User: A helix tryptophan stands out in this site on 6-carboxy-5,6,7,8-tetrahydropterin synthase from Planctomycetota. What meets it in the starting minibinder?
Target sequence: MRPMYTVCVEARFSATHRVRLPGGELEPLHGHDWRVRAWFSRPELDDFGMVVDFECARAVLEGIARGWHHRNLNEERLFDDVEPTAERVARVVFEMLVSNGLDGVRRVEITEAPGCVAAYER
Starting binder: SMSRREQRELLRQVEAVTAEAKRRIAAEGISPDDQDKVFEVAEKIAKARGAKFNEKPPLLVVLLVR

Here is the predicted structure of the unmutated complex.
């Protein structure tokens, strides 16, 4: 087992969504105050003693959050016509971070409501 | 993985594409909420700049123009 240095950046947004319930019915459109946390880990720090550049990580995460603020996630292109469950939101955020140069991300957590957290991790 | 300098440069390119996309959508009367048109504009700008983004950086621009 190898010790890891770990850091987190957080952003929040308010957005609506609707998903299909296990019985097959589509729930009514409803909103949440979403919290997104992105966790970065490295076994060794970089030349500046860091896991990730917080400014870069925050800029991408906050850009996503601001772009989704007051939106209906079901209409967002990033979900490609799949229902935006909290689990899928977590994966989409993770993949956006990786693709935008933040491939040290290990876990993205989405809090859909107090006590209700979904995550995607690699 | 990317170096810190490379990460900053990628973000700088995303910001430059975003700034130009904002100017072009305003000039063409395109709503910043029109995801498909904004994506097309962002892809054209990235291509003209010689940026070899995968699909995700132009999708980030779609969010950033809002």
């Amino acid at each position: 087992m190898r010790p890891m240095y770990t850091v987190c950046v957080e952003a929040r947004f308010s957005a609506t969504h609707r998903v299909r319930l296990p019985g097959g019915e589509l729930e009514p459109l409803h909103g949440h105050d979403w919290r997104v946390r992105a966790w970065f880990s490295r076994p060794e720090l970089d030349d500046f003693g860091m896991v990730v550049d917080f400014e870069c990580a925050r800029a991408v995460l906050e850009g996503i959050a601001r772009g989704w603020h007051h939106r209906n996630l079901n209409e967002e292109r990033l979900f490609d016509d799949v229902e935006p469950t909290a689990e899928r939101v977590a994966r989409v955020v993770f993949e956006m971070l990786v693709s935008n140069g933040l491939d040290g991300v290990r876990r993205v957590e989405i809090t859909e409501a107090p006590g209700c957290v979904a995550a995607y991790e690699r | 993985s990317m170096s810190r300098r490379e990460q900053r440069e990628l973000l700088r390119q995303v910001e430059a594409v975003t700034a130009e996309a904002k100017r072009r959508i305003a000039a063409e009367g395109i709503s910043p909420d029109d995801q498909d048109k904004v994506f097309e504009v962002a892809e054209k700008i990235a291509k003209a700049r010689g940026a070899k983004f995968n699909e995700k950086p132009p999708l980030l621009v779609v969010l950033l123009v809002r």

Reply: That is the target's Trp68, and the binder's Leu63, on helix 3, packs against it. Nearby, binder Leu60 reaches the target's Val60, Met96 and Asn100. Around this greasy patch lie charged and polar contacts: binder Arg4 and Arg8 pair with target Asp53, Gln35 with the Glu75-Arg77 stretch, and Arg66 with Glu76. Everything here, structures and binding outcomes alike, is calculated; none of it has been measured.

User: Take helix 1 first. What does the mutant p.Gln7Arg/p.Arg8Lys/p.Leu11Ala do?

Reply: It is predicted to diminish binding, so the start remains the best design so far. Gln7's side chain hydrogen-bonds to the backbone of target Gly101; Arg7 only packs there. Lys8 loses the salt bridge to Asp53, and Ala11 loses Leu11's contact with Cys56, probably because it is too small. The three losses can't be weighed separately.

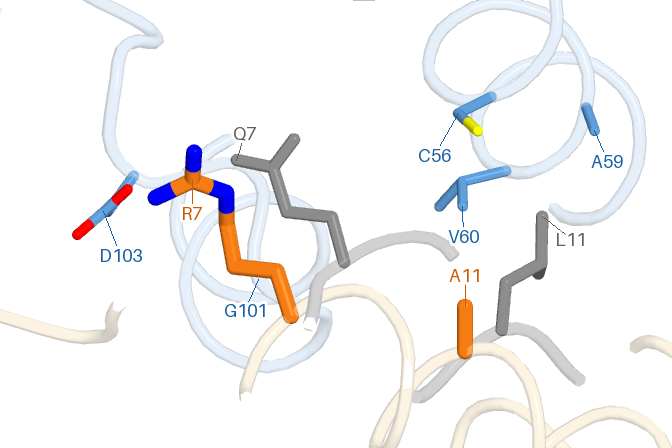
p.Gln7Arg and p.Leu11Ala near target Cys56, Ala59, Val60, Gly101 and Asp103; old side chains gray, new ones orange, target residues blue. Dashes in these pictures mark polar contacts in a single prediction; a bond that most other predictions lack is treated as absent in the text.

User: And p.Arg8Lys/p.Leu64Tyr, which pairs helix 1 with the end of helix 3?

Reply: Computed binding goes down sharply, and the start stays in place. Lys8 rests on target Cys56 instead of bridging Asp53. Tyr64 keeps Leu64's contact with Gly63 and even adds a hydrogen bond to the backbone of Ala59. Yet Leu60 loses Asn100 and Leu63 loses Trp68, perhaps because the bulkier tyrosine disturbs its neighbours.

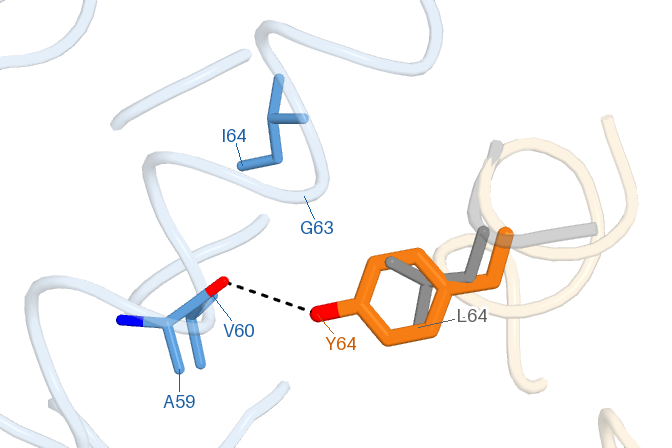
p.Leu64Tyr beside target Ala59, Val60, Gly63 and Ile64.

User: What about p.Arg8His/p.Gln35Met, with the second replacement on helix 2?

Reply: This mutant underperforms in silico and is not carried forward. Gln35's side chain hydrogen-bonds to the backbone of target Glu75 and Arg77; methionine cannot, and keeps only packing on Glu76. That is a likely cost. His8 also swaps the Asp53 salt bridge for contact with Cys56, and Lys56 lets go of Met96 and Ser99.

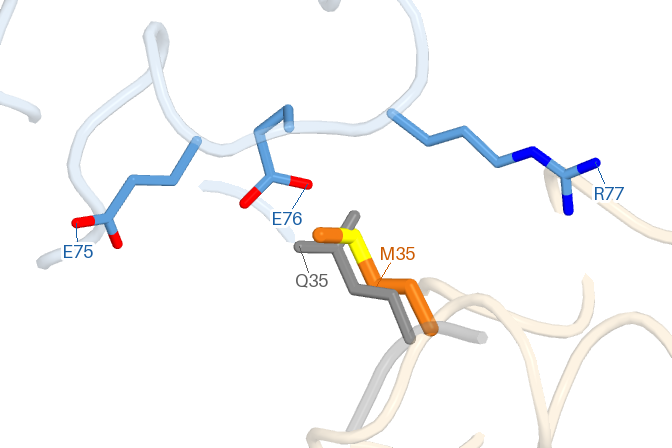
p.Gln35Met beside target Glu75, Glu76 and Arg77.

User: Suppose position 35 becomes isoleucine instead, in p.Gln35Ile/p.Glu55Arg/p.Leu64Tyr?

Reply: A large predicted loss; the start still leads. The model finds no reliable placement for this mutant, so its new contacts can't be read. Isoleucine cannot replace Gln35's hydrogen bonds, which may contribute. Glu55 only grazed target Arg77 to begin with, and Tyr64 replaces a leucine that packed on Gly63.

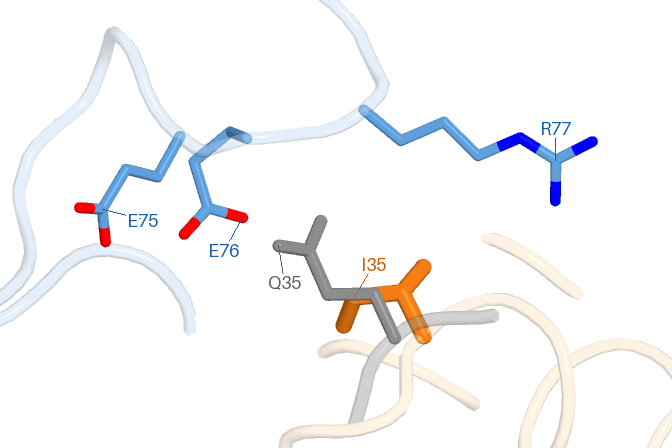
p.Gln35Ile beside target Glu75, Glu76 and Arg77.

User: Does an acidic residue suit position 35 better? The mutant is p.Gln35Asp/p.Leu59Val.

Reply: Computed binding goes down, and the best design so far is unchanged. Asp35 loses both hydrogen bonds and sits near target Glu76, a like charge that probably repels it. On helix 3, Val59 keeps Leu78 but drops Leu59's contacts with Arg77 and Met96. Either replacement could be responsible.

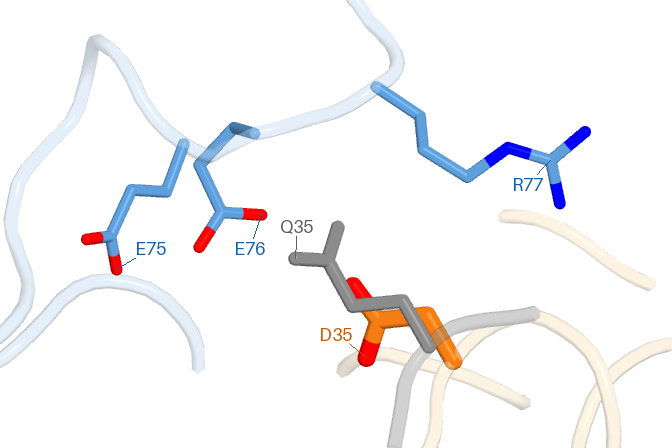
p.Gln35Asp beside target Glu75, Glu76 and Arg77.

User: Now the greasy centre: p.Leu11His/p.Leu60Ile?

Reply: Binding is predicted to diminish greatly, so the start is kept. His11 still packs on target Cys56. Ile60 holds Val60 and Asn100 but trades Met96 for Ile64. Elsewhere, Gln7 loses its hydrogen bond to Gly101, and Lys56 loses Met96 and Ser99. The polar histidine may fit this patch poorly, but the contacts don't fully explain so large a drop.

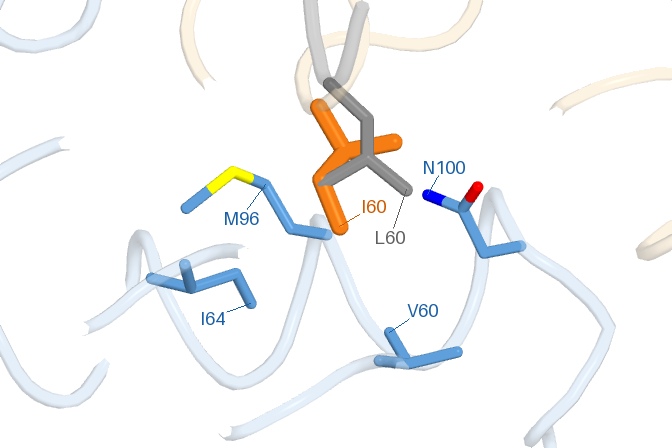
p.Leu60Ile beside target Val60, Ile64, Met96 and Asn100.

User: How does adding aromatics fare, with p.Met2Tyr in the N-terminal loop and p.Leu59Trp on helix 3?

Reply: The mutant p.Met2Tyr/p.Leu59Trp outperforms the start in silico and becomes the best design so far. Tyr2 packs on target Gly101 as Met2 did. Trp59 keeps Arg77 and Leu78 while losing Met96, which Leu63 now touches; Leu11 also gains Ala59. Larger aromatic surfaces may help, though the two replacements can't be separated.

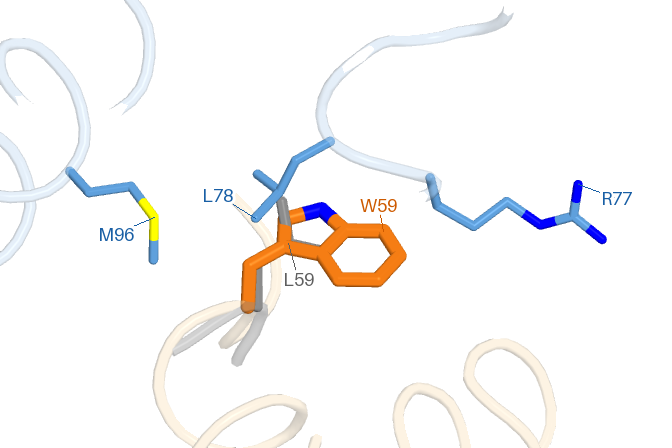
p.Leu59Trp beside target Arg77, Leu78 and Met96.

User: Building on that, what does p.Glu43Lys/p.Pro58Val/p.Leu64Met do?

Reply: It is predicted to boost binding again, and it takes over as the best design so far. The direct contacts offer little reason: positions 43 and 58 have no steady contact before or after, and Met64 merely grazes Gly63, where Leu64 packed. Lys56 does gain target Leu78 and Met96, and Pro57 gains Ser99, while Leu63 gives up Met96.

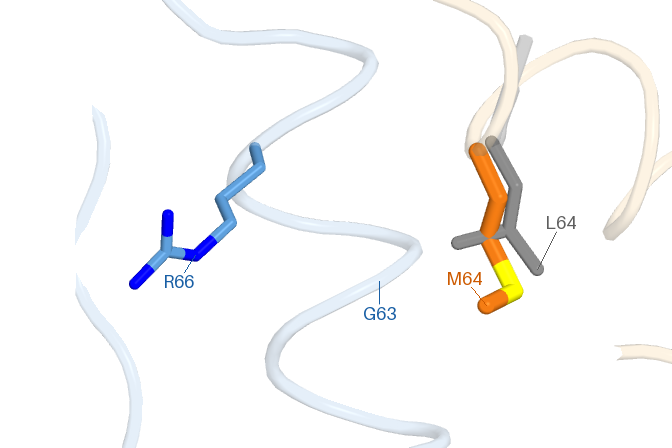
p.Leu64Met beside target Gly63 and Arg66.

User: Could a charge work at position 63? The mutant is p.Tyr2Ser/p.Leu63Arg.

Reply: Computed binding falls a long way; the previous design stays. Arg63 gains a salt bridge to target Glu76 and touches Leu78, but loses Ile64. Putting a charge in a greasy spot probably costs more than the salt bridge returns. Ser2 keeps Tyr2's packing on Gly101 and its backbone hydrogen bond to Asp103, but lacks the aromatic ring.

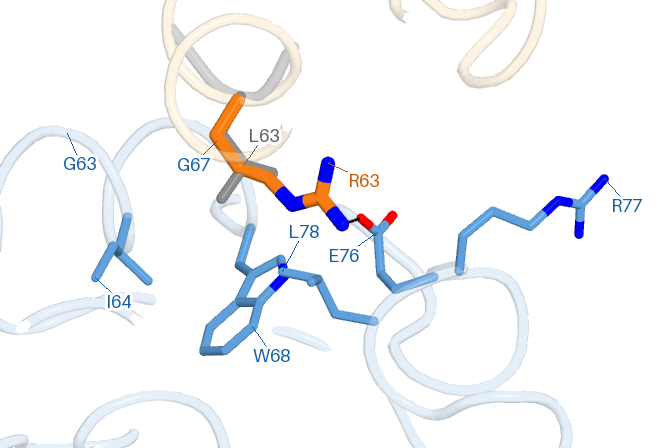
p.Leu63Arg among target Gly63, Ile64, Gly67, Trp68, Glu76, Arg77 and Leu78.

User: Then a gentler change there, with a charge reversal in the loop: p.Asp33Lys/p.Leu63Ile?

Reply: It underperforms the best design so far, which is retained. Asp33 forms a salt bridge with target Arg71; Lys33 faces it with a like charge, a plausible reason for the loss. Ile63 keeps Ile64 and Gly67 and adds Trp68, but Trp59 loses Met96.

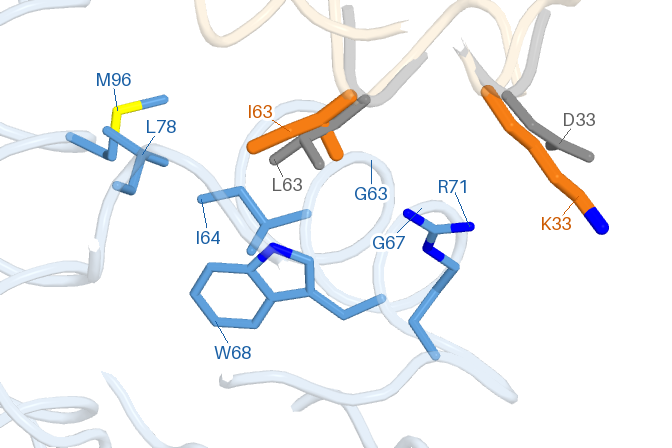
p.Leu63Ile and p.Asp33Lys among target Gly63, Ile64, Gly67, Trp68, Arg71, Leu78 and Met96.

User: What happens when three polar contacts change at once, in p.Arg4Asn/p.Gln35Ser/p.Arg66Lys?

Reply: Binding is predicted to diminish, and nothing is carried forward. Arg4 bridges target Asp46 and Asp53 and packs on Phe48; the uncharged Asn4 keeps only a hydrogen bond to Asp46. Ser35 has no steady contact, probably being too short. Lys66 retains the salt bridge to Glu76 but not Arg66's hydrogen bond to the backbone of Gly67.

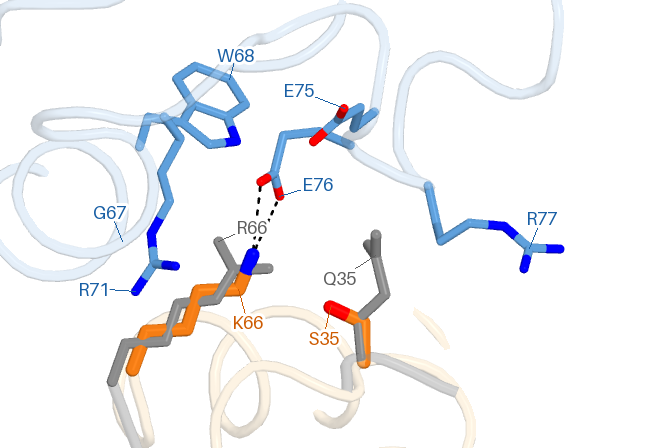
p.Arg66Lys and p.Gln35Ser among target Gly67, Trp68, Arg71, Glu75, Glu76 and Arg77.

User: And p.Arg4Thr/p.Lys22Glu/p.Lys56Leu?

Reply: Computed binding stays about level, so the best design so far keeps its place. Thr4 loses both salt bridges but hydrogen-bonds to target Asp46 and still packs on Phe48. Leu56, on helix 3, keeps Met96 and Ser99 while trading Leu78 for Glu95. Position 22 has no steady contact either way. Gains and losses may be offsetting each other.

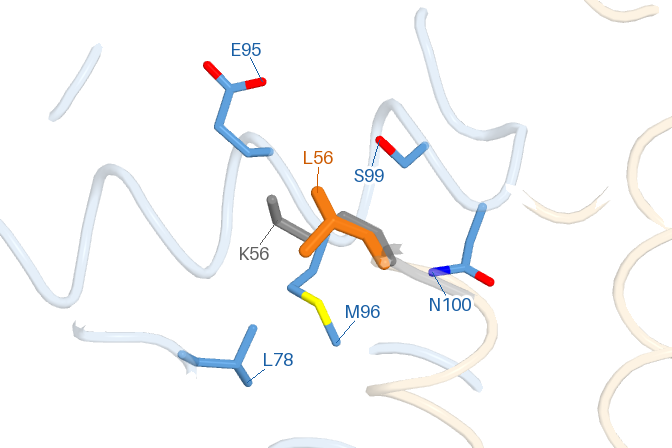
p.Lys56Leu beside target Leu78, Glu95, Met96, Ser99 and Asn100.

User: Leucine at 56 again, now with a larger ring on helix 1: p.Leu11Phe/p.Lys56Leu?

Reply: No clear change in silico, and no new best. Phe11 keeps target Ala59 and trades Cys56 for Val60, so one greasy side chain seems able to stand in for another. Leu56 makes the same trade as before. Arg4 loses its salt bridge to Asp46, while Leu63 gains Trp68.

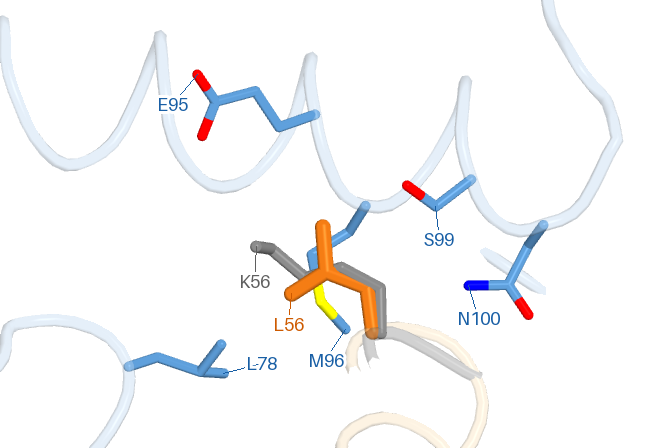
p.Lys56Leu, in the mutant with p.Leu11Phe, beside target Leu78, Glu95, Met96, Ser99 and Asn100.

User: How much side chain does that edge need? Consider p.Lys56Gly/p.Pro57Ser.

Reply: Perhaps not much: this mutant is predicted to bind about as well as the best design so far, which is kept. Gly56 gives up packing on target Leu78, Met96 and Ser99, but its backbone hydrogen-bonds to Asn100. Ser57 also hydrogen-bonds to Asn100, and the binder's Asn54 takes up Ser99. These new polar contacts may make up for the lost packing.

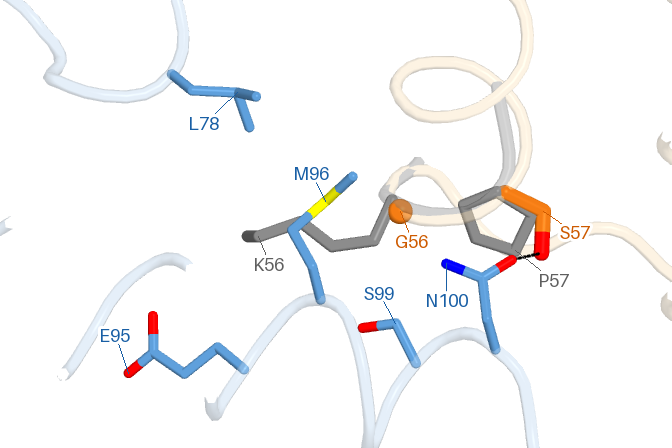
p.Lys56Gly and p.Pro57Ser beside target Leu78, Glu95, Met96, Ser99 and Asn100.

User: Back on helix 1, what of p.Gln7Glu/p.Leu11Phe?

Reply: Computed binding goes down, and the mutant is set aside. Glu7 loses both the hydrogen bond and the packing at target Gly101, touching Leu102 instead. Phe11 keeps Cys56 and Ala59 and adds Val60. Arg4 loses its bridge to Asp53. Since Phe11 held level in another pairing, Glu7 is the likelier cause, though that isn't proven.

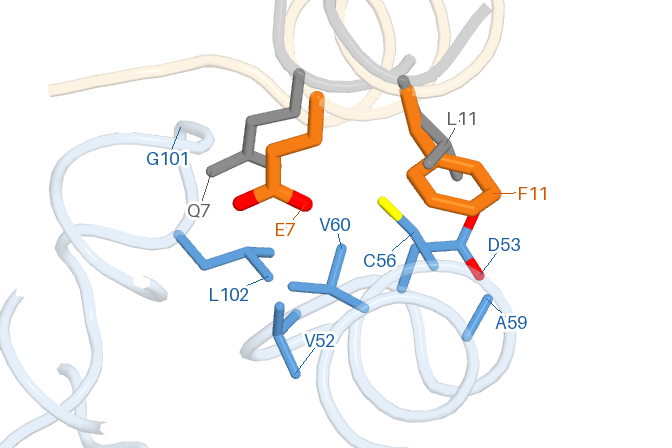
p.Gln7Glu and p.Leu11Phe among target Val52, Asp53, Cys56, Ala59, Val60, Gly101 and Leu102.

User: What about trimming charge and bulk together, in p.Arg4Asn/p.Asp36Asn/p.Leu60Val?

Reply: It underperforms in silico, leaving the best design so far in place. Asn4 again swaps its salt bridges for a hydrogen bond to target Asp46. Asn36 likewise replaces Asp36's salt bridge to Arg77 with a hydrogen bond. The binder's smaller Val60 loses the target's Val60 and Gly63, keeping Met96 and Asn100. Lost charge and lost bulk are both plausible reasons.

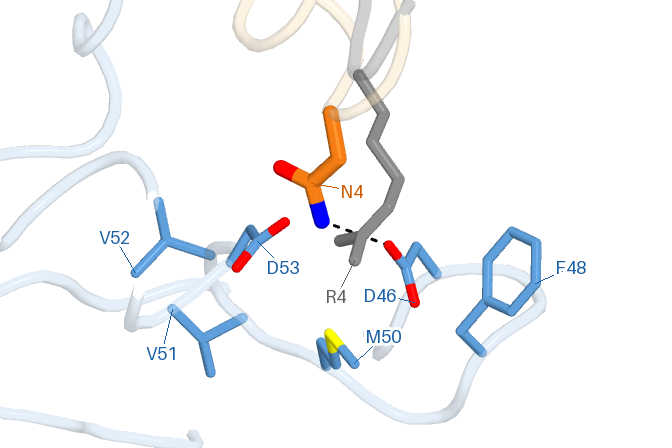
p.Arg4Asn among target Asp46, Phe48, Met50, Val51, Val52 and Asp53.

User: And an acid in the middle of helix 3, with p.Leu60Glu/p.Arg66Lys?

Reply: The predicted loss is large, and the mutant is dropped. No dependable placement emerges, so its contacts can't be read. Leu60 sits against target Val60, Gly63, Met96 and Asn100, and a charged glutamate probably suits that greasy patch badly. Lys66 may add to the loss.

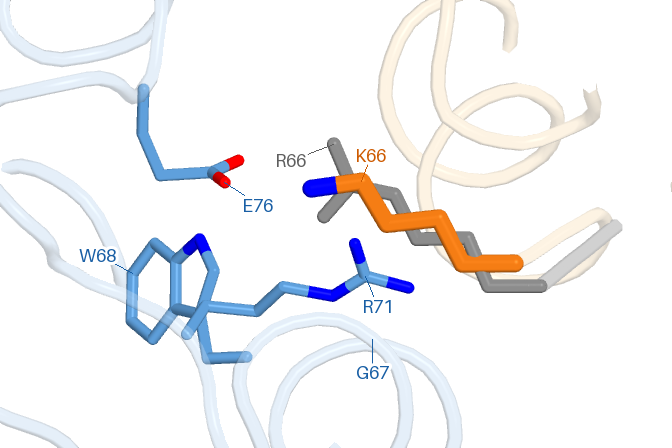
p.Arg66Lys, laid onto the earlier design's pose, near target Gly67, Trp68, Arg71 and Glu76.

User: Is a neutral polar residue easier to place at 63? The mutant is p.Lys56Val/p.Leu63Gln/p.Arg66Gly.

Reply: Computed binding drops far below the best design so far, which stands. Gln63 gains hydrogen bonds to target Ile64 and Gly67 and touches Trp68, yet these don't rescue the mutant. Gly66 has no side chain to bridge Glu76, a likely cost. Val56 keeps Met96 and Ser99 but loses Leu78.

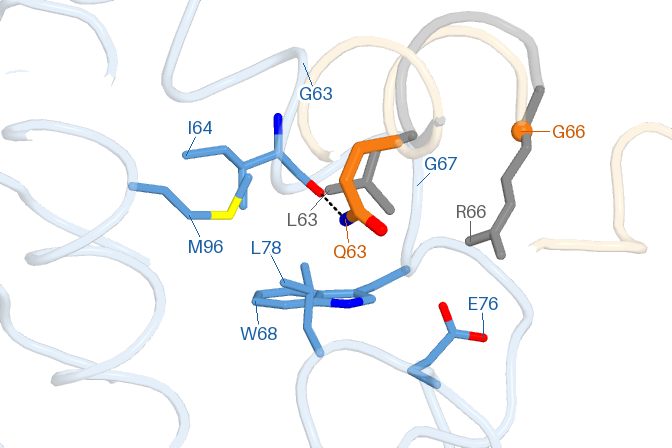
p.Leu63Gln and p.Arg66Gly among target Gly63, Ile64, Gly67, Trp68, Glu76, Leu78 and Met96.

User: So which design finishes as the overall best?

Reply: The one carrying p.Met2Tyr/p.Glu43Lys/p.Pro58Val/p.Leu59Trp/p.Leu64Met, which is predicted to bind far better than the start.
Final binder: SYSRREQRELLRQVEAVTAEAKRRIAAEGISPDDQDKVFEVAKKIAKARGAKFNEKPVWLVVLMVR

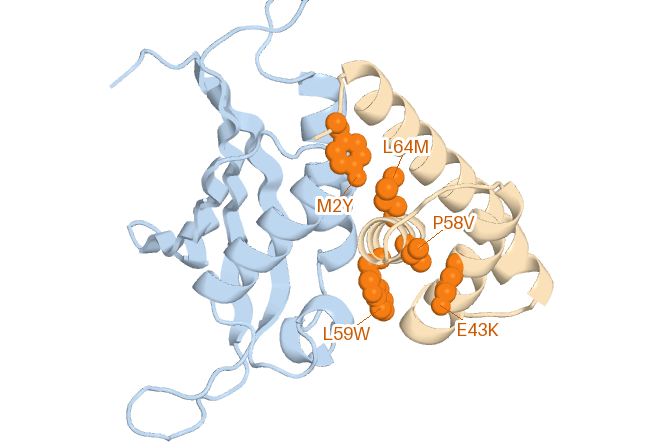
The whole final complex, target pale blue and binder pale orange, with the side chains that differ from the start as orange spheres.

User: What, then, does this target want from a binder?

Reply: The predictions favor a greasy core on helix 3. Keep leucine at 60 and 63, facing the target's Val60, Ile64, Gly67 and Met96: every replacement tried at either position came with a loss, the charged ones with large losses. Tryptophan at 59 is favored over Arg77 and Leu78, though it arrived together with Tyr2. Position 11 wants a greasy side chain, leucine or perhaps phenylalanine; alanine and histidine came with losses.

Around that core, match charge and hydrogen bonding. Arginine at 4 suits Asp46 and Asp53, although threonine held level in one combination. Glutamine suits position 7, by Gly101, and position 35, by Glu75 and Arg77. Aspartates at 33 and 36 answer Arg71 and Arg77, and arginine at 66 answers Glu76. Position 56 looks more forgiving: leucine and glycine both held level.

Avoid charge in the greasy core, like charges facing Glu76 or Arg71, and tyrosine at 64, which appeared only in mutants with large predicted losses. Most replacements were tried in company, so these remain leanings rather than rules.